The target is an ACT domain-containing protein from Bacillota, possibly a single domain of it: MFVNQIAVFLENSKGRLKECASVISNAGVDVVSMSIADTKDFGILRAITRDNAKAMKALKEAGFIVSSNDLIGALVEDRPGGLTEVLSTLDTAGIGIEYMYSFANIDAQNALILLKVDNEQLAIKVLKESGAKLVENKII

The starting binder is a nanobody (VHH): QVQLVESGGGLVQPGRSLRLSCAASGYKLSDELNAWYRQAPGKQRELVASIFSEDHTSYADSVKGRFTISRDNGKNTVYLQMNSLKPEDTAVYYCNVPEFGYWGQGTQVTVSS

The two are predicted to dock like this:
Amino acid sequence: MFVNQIAVFLENSKGRLKECASVISNAGVDVVSMSIADTKDFGILRAITRDNAKAMKALKEAGFIVSSNDLIGALVEDRPGGLTEVLSTLDTAGIGIEYMYSFANIDAQNALILLKVDNEQLAIKVLKESGAKLVENKII
Amino acid sequence: QVQLVESGGGLVQPGRSLRLSCAASGYKLSDELNAWYRQAPGKQRELVASIFSEDHTSYADSVKGRFTISRDNGKNTVYLQMNSLKPEDTAVYYCNVPEFGYWGQGTQVTVSS
């Protein structure tokens, strides 16, 4: 039901993004998704890799402050309105979405939606009741 | 639907303590970057403290050793323990989630003799 995501805290974000990406690459780990929130005071890099444990080990050894969190993984039909149906289901249940990712063409019929929400157990329940398939890291 | 609500401010004498709370609804604070900012009248808002993980906190030089940021994941609440308060700590204190730009409405702290 969950896909694990790496989070890297970048106190002085100038130049640190390239260094962080190089550490993951040099460890031989493929990055599936990467995003950065960069503010005046902070940088947060979030990544999904094919081997988060190996990536986290390499990042920690390089001196980065690293954590991880789980995202709900849902397969939706790869068609117009598929994503909107997921969003409507969560909204109707009063569930806030903190952030999401979408990956088209994960298989012949489906897109993958990764969700960070404010109520994980209710989100899982309502998504299953709506017919969504929930997945784990290995589908990535 | 995300709300951050600060509480615990007030008028105190120099040298006293206050504990600020930031309760979140519509957003799960655990394992996320959370921060406290403050703004004194006529001044720019400034970073006071941040928490990325239970093992990583950071403080402005002006408050190091006096203020402690902490988080209670069970209550979905971030705290700022403010000890040895000084008149220059007088400000409105804001809870913030920097990554997404969420701000509370603020709580007034006034330190005066």

Residues are numbered sequentially along each chain, not by an antibody scheme. All structures and binding effects described here are computed rather than measured.

The site lies mostly on the target's strands. Target A7, F9, I44 and I65 form a hydrophobic surface with the loop residue F42, while target R46, E98, Y99 and K116 offer charged and polar groups. The binder meets the site with all three CDR loops and with framework residues Y37 and L47.

## Y27D + F52I

What happens when two binder aromatics give way to aspartate and isoleucine? Y27D + F52I is predicted to impair binding severely. Y27 in CDR1 originally rests against target E98, and F52 in CDR2 covers target A7, F9, I44, I65 and S67. The variant cannot be placed reliably. Charge repulsion or lost packing could each contribute.

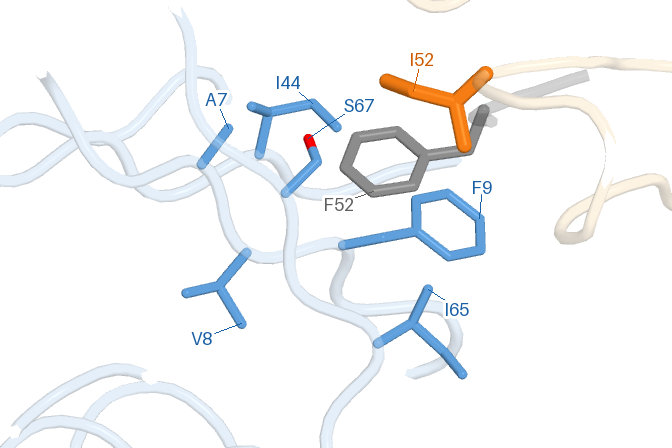
F52I is overlaid on the earlier pose, with the old side chain gray, the new one orange and target residues, including F9 and I65, blue. Only one of the repeated predictions is pictured each time, with dashes for its possible hydrogen bonds; only those that persist from model to model count as bonds in the text.

## L33Y

How does tyrosine compare with leucine in CDR1? Predicted affinity is far lower with L33Y. Leucine sits among target F9, F42 and I44, while tyrosine yields no dependable pose. Its longer ring and hydroxyl may fit this nonpolar cluster poorly.

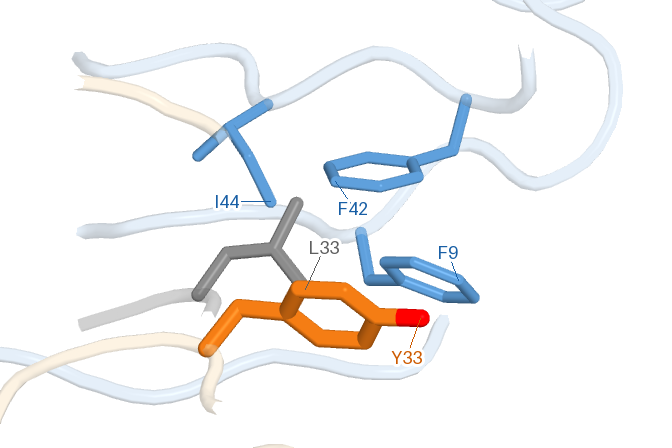
L33Y is shown with target F9, F42 and I44.

## A35V

What difference does a little more bulk make? A35V is predicted to be highly damaging. This CDR1 alanine lies against target F42, and with valine the complex becomes uncertain, suggesting little room for a branched side chain.

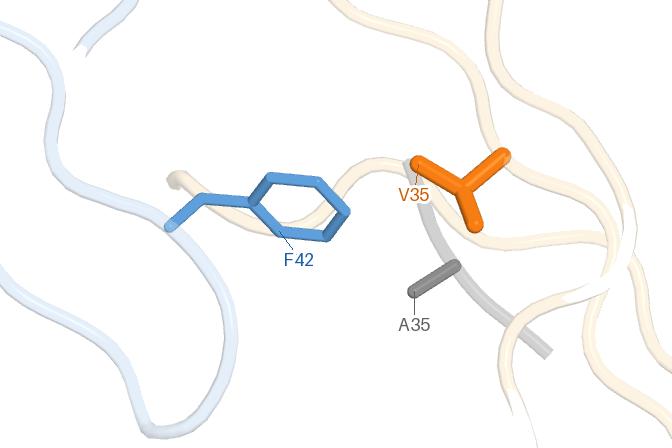
A35V appears beside target F42.

## E32T + P98F

What comes of changing CDR1 and CDR3 together? E32T + P98F is predicted to bind far more weakly. Binder E32 forms a salt bridge with target R46, and binder P98 touches target F42. No convincing pose survives. Threonine gives up the charge and phenylalanine may crowd the target loop, but these effects cannot be separated.

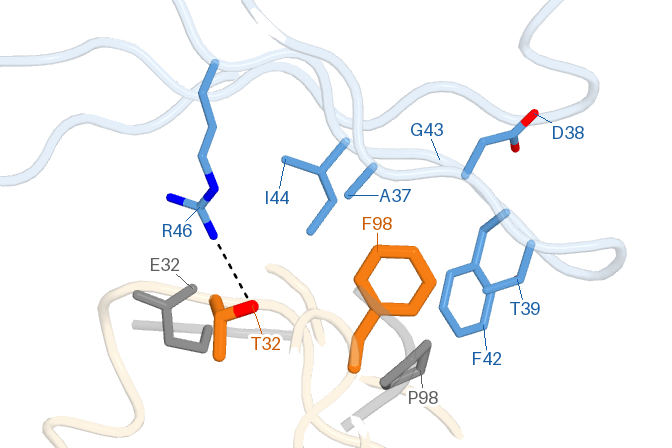
E32T + P98F is shown with target residues including F42, I44 and R46.

## E32R + F52R

How does the site receive two arginines? E32R + F52R is predicted to impair binding greatly, and its placement is unresolved. Arginine at binder position 32 could repel target R46, the glutamate's partner, while at 52 it would bring charge onto a hydrophobic surface.

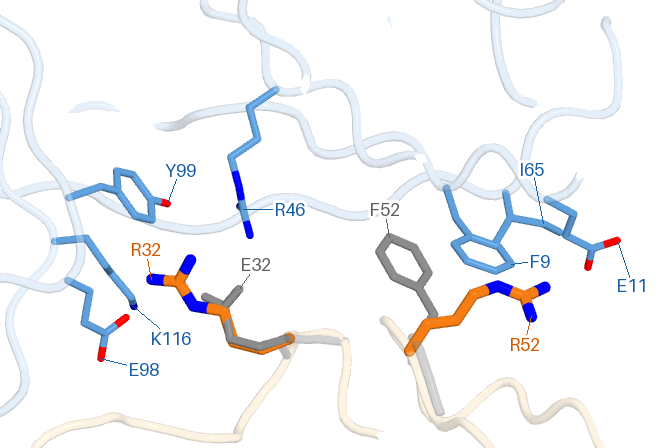
E32R + F52R is overlaid on the earlier pose near target F9, R46, I65 and E98.

## F52I

What does isoleucine at 52 do alone? F52I makes predicted affinity much lower, with no reliable pose, so this replacement is damaging even without Y27D. A branched chain probably cannot reproduce the flat ring's spread across target A7, F9 and I65.

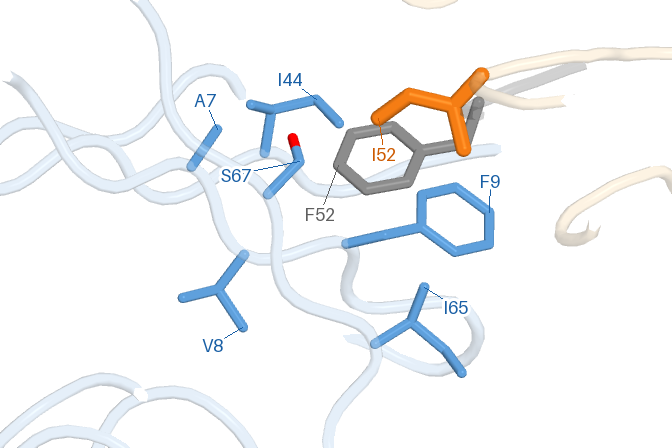
F52I is superimposed on the earlier pose with target A7, F9, I44 and I65.

## G26Q + P98D

What if a glycine and a proline become polar? G26Q + P98D is predicted to be very damaging. Binder G26 only grazes target D118, whereas binder P98 rests on target F42. The new contacts are uncertain. An acid beside that ring may be costly, and either replacement could reshape its loop.

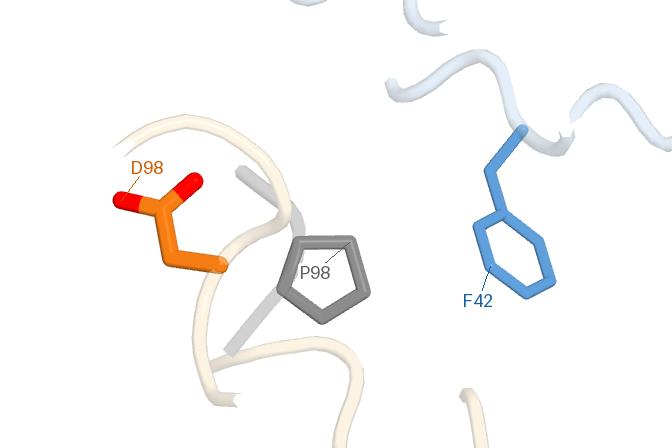
P98D is overlaid on the earlier pose beside target F42.

## F52M

How does flexible methionine compare with phenylalanine? With F52M, the nanobody is predicted to bind much more weakly. No trustworthy arrangement replaces the ring's contacts around target F9 and I65, which suggests that shape matters here as well as hydrophobicity.

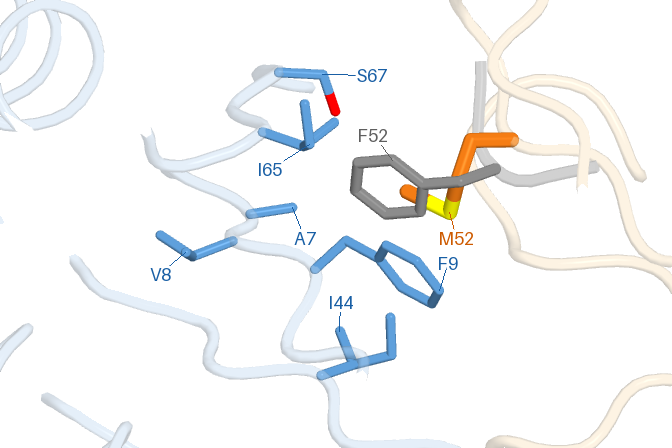
F52M is laid onto the earlier pose near target F9, I44 and I65.

## L33W + F52M

And if tryptophan at 33 accompanies that methionine? Predicted affinity for L33W + F52M is far lower. Both original residues touch target F9 and I44, and the variant finds no settled position. The added ring does not make up for F52M.

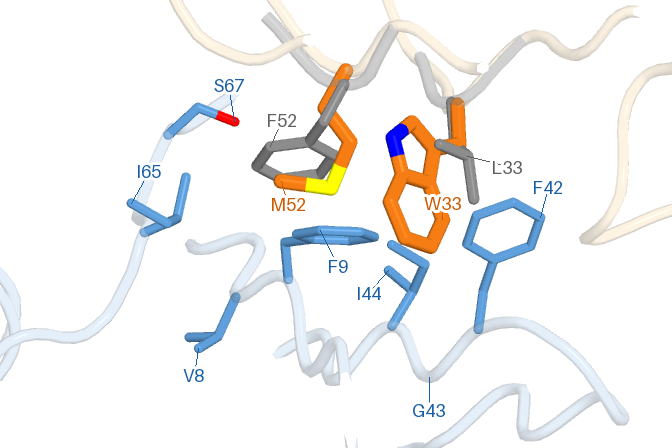
L33W + F52M is overlaid on the earlier pose with target F9, F42 and I44.

## Y27N + F52D

What do small polar residues do in place of two rings? Y27N + F52D is predicted to impair binding heavily. The rings' contacts, with target E98 and the hydrophobic surface respectively, give way to an uncertain complex. Burying aspartate is probably costly, though asparagine may contribute too.

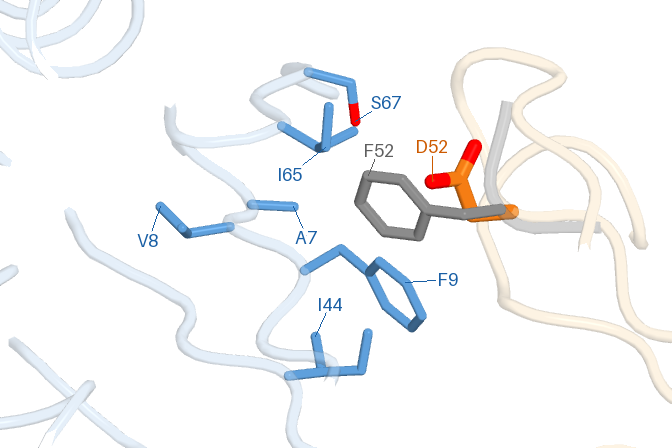
F52D is superimposed on the earlier pose near target A7, F9 and I65.

## Y27L + E32W

How do leucine and tryptophan fare in CDR1? Y27L + E32W is predicted to improve binding and becomes the best design so far. Binder E32 pairs with target R46 but also lies near the like-charged target E98. W32 instead lies against target R46 and Y99, while L27 keeps only a trace of tyrosine's contact with target E98.

Binder D31 also gains a backbone hydrogen bond to target R46, contact with target N69 and a salt bridge to target K116. A broad indole suits both arginine and aromatic neighbours, and removing the acid may ease repulsion, but neither replacement can be credited alone.

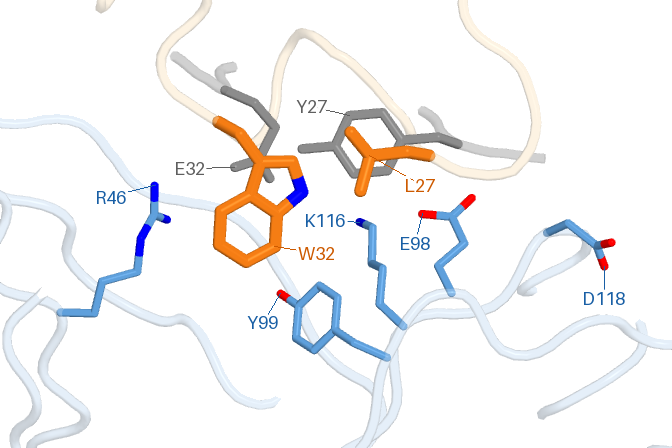
Y27L + E32W is shown with target R46, E98, Y99 and K116.

## D31Q + P98L

On this new background, what do glutamine at 31 and leucine at 98 bring? D31Q + P98L is predicted to bind far more weakly, with no credible pose. Neutral glutamine cannot keep aspartate's salt bridge to target K116, and leucine may disturb proline's fit against target F42.

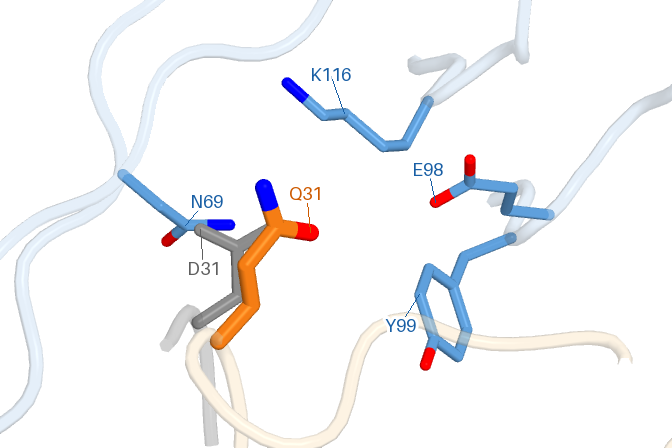
D31Q appears with target N69, E98, Y99 and K116.

## H56N

What follows when asparagine replaces the CDR2 histidine? H56N is predicted to be strongly damaging. Histidine leans on target F9 and I65, whereas asparagine touches and hydrogen-bonds to target K60 in a different pose. The ring may help hold the original orientation.

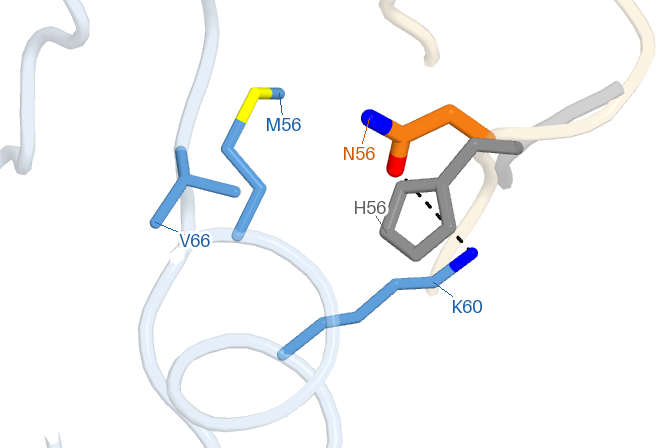
H56N is shown near target M56, K60 and V66, with the old binder laid onto the new pose.

## F52M with L27 and W32

Does the altered CDR1 change the response to methionine? F52M again gives far lower predicted affinity. Phenylalanine here spans target A7, V8, F9, I65, V66 and S67, and without it the docking is unreliable. The new CDR1 contacts apparently cannot compensate.

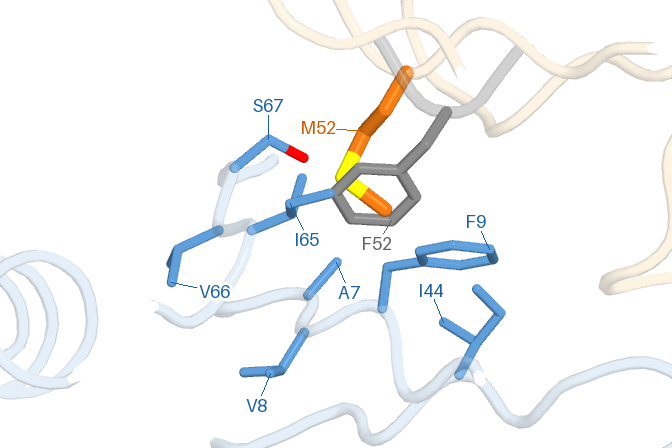
F52M is shown with target residues including V8, F9, I65 and V66.

## G26S + S53G

What if CDR1 loses a glycine and CDR2 gains one? G26S + S53G is predicted to be advantageous, and both replacements are carried forward. Binder position 26 goes from brushing target E98 to resting against target D118. Position 53, previously without a steady partner, now grazes target S67.

Binder K28 also loses its close approach to the like-charged target K116, and binder F52 loses contact with target V66. Reduced repulsion may help, but these small shifts do not clearly explain the gain.

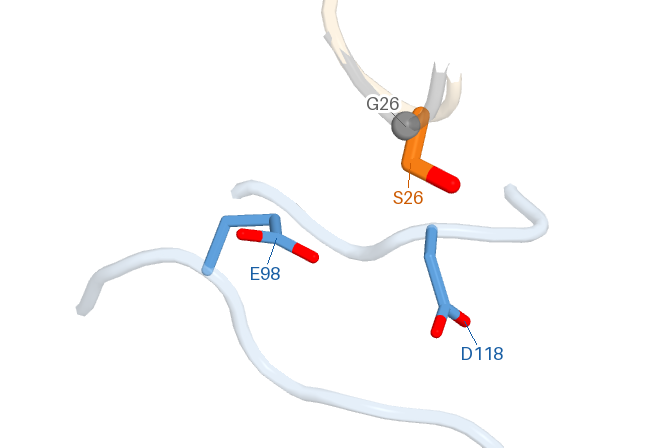
G26S appears near target E98 and D118, with the old binder laid onto the new pose.

## S50G + G53P

How does CDR2 respond to redistributed flexibility? S50G + G53P is predicted to impair binding sharply, leaving the pose undefined. Glycine removes the side chain touching target F42, while proline constrains the backbone near target S67. Either could be responsible.

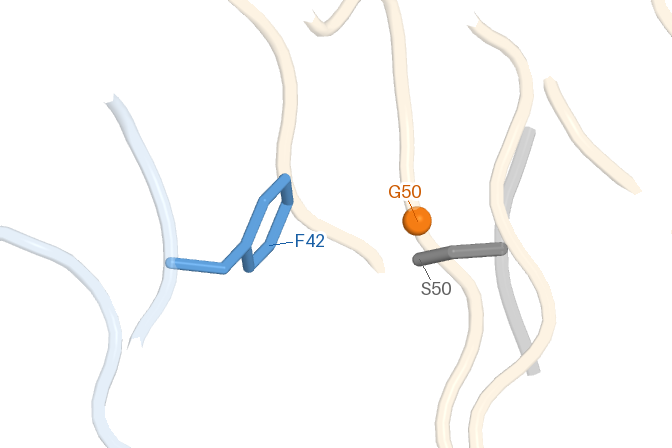
S50G is shown beside target F42.

## D31E + F52L

What about replacements that preserve charge and hydrophobicity? D31E + F52L is predicted to bind much more weakly. Binder E31 keeps contact with target N69 and forms a salt bridge with target K116, but lacks aspartate's backbone hydrogen bond to target R46. Of the ring's broad footprint, L52 retains only target F9. That loss fits the other results at 52, although leucine is not tested alone.

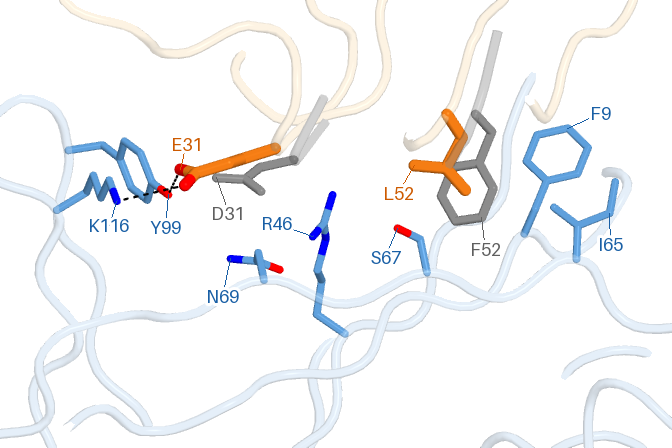
D31E + F52L is shown with target F9, R46, N69 and K116.

## K28T

What does threonine do in place of the CDR1 lysine? K28T is predicted to bind more tightly and is kept. In the best design so far, lysine only skims target K116. Threonine settles against that residue and hydrogen-bonds to target E98 through both backbone and side chain. A short, neutral hydroxyl group plausibly suits this mixed-charge patch.

Elsewhere, binder D31 gains a hydrogen bond to target Y99, binder F52 regains target V66, and binder F100 loses contact with target Y99.

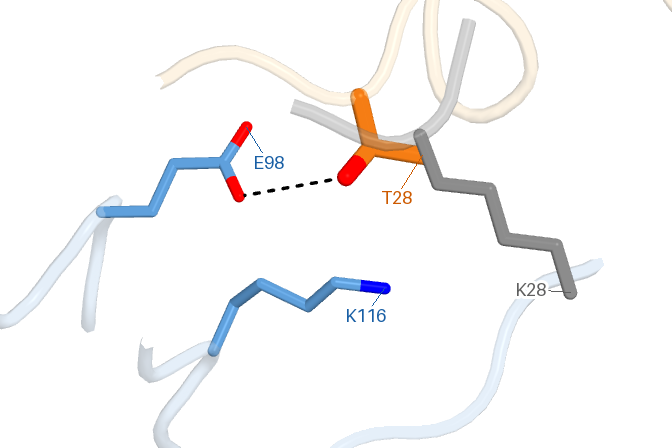
K28T appears with target E98 and K116.

## What the target wants

The best design overall carries G26S + Y27L + K28T + E32W + S53G, with a confidently modelled interface and far higher predicted affinity than the start: QVQLVESGGGLVQPGRSLRLSCAASSLTLSDWLNAWYRQAPGKQRELVASIFGEDHTSYADSVKGRFTISRDNGKNTVYLQMNSLKPEDTAVYYCNVPEFGYWGQGTQVTVSS

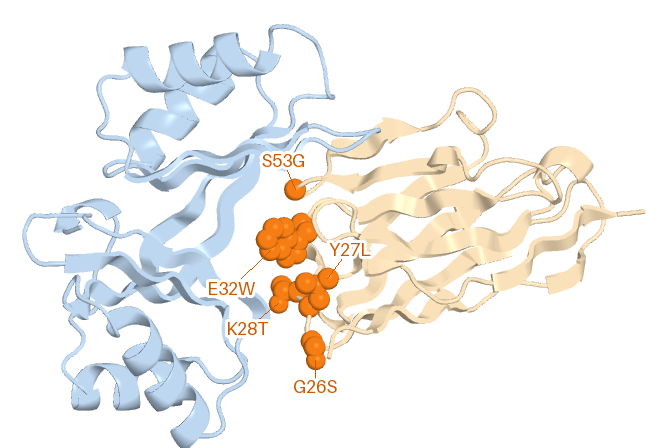
The final complex shows the target in pale blue, the binder in pale orange and the changed side chains as orange spheres.

The predictions favor keeping the binder's fit to the hydrophobic surface: phenylalanine at 52, histidine at 56 and leucine at 33 around target F9, and compact A35, S50 and P98 against target F42. Binder Y37 and L47 at target D41, and binder E99 paired with target R46, also carry the modelled interface, though they are never varied.

At the polar patch, the predictions favor a short hydrogen-bonding residue at binder position 28, aspartate at 31 and a broad aromatic at 32, with the evidence for the last two coming from paired replacements. They argue against losing the rings at 52 or 56 and against adding bulk at 33 or 35. Replacing proline at 98 also looks unfavorable, though it is only tried alongside other changes.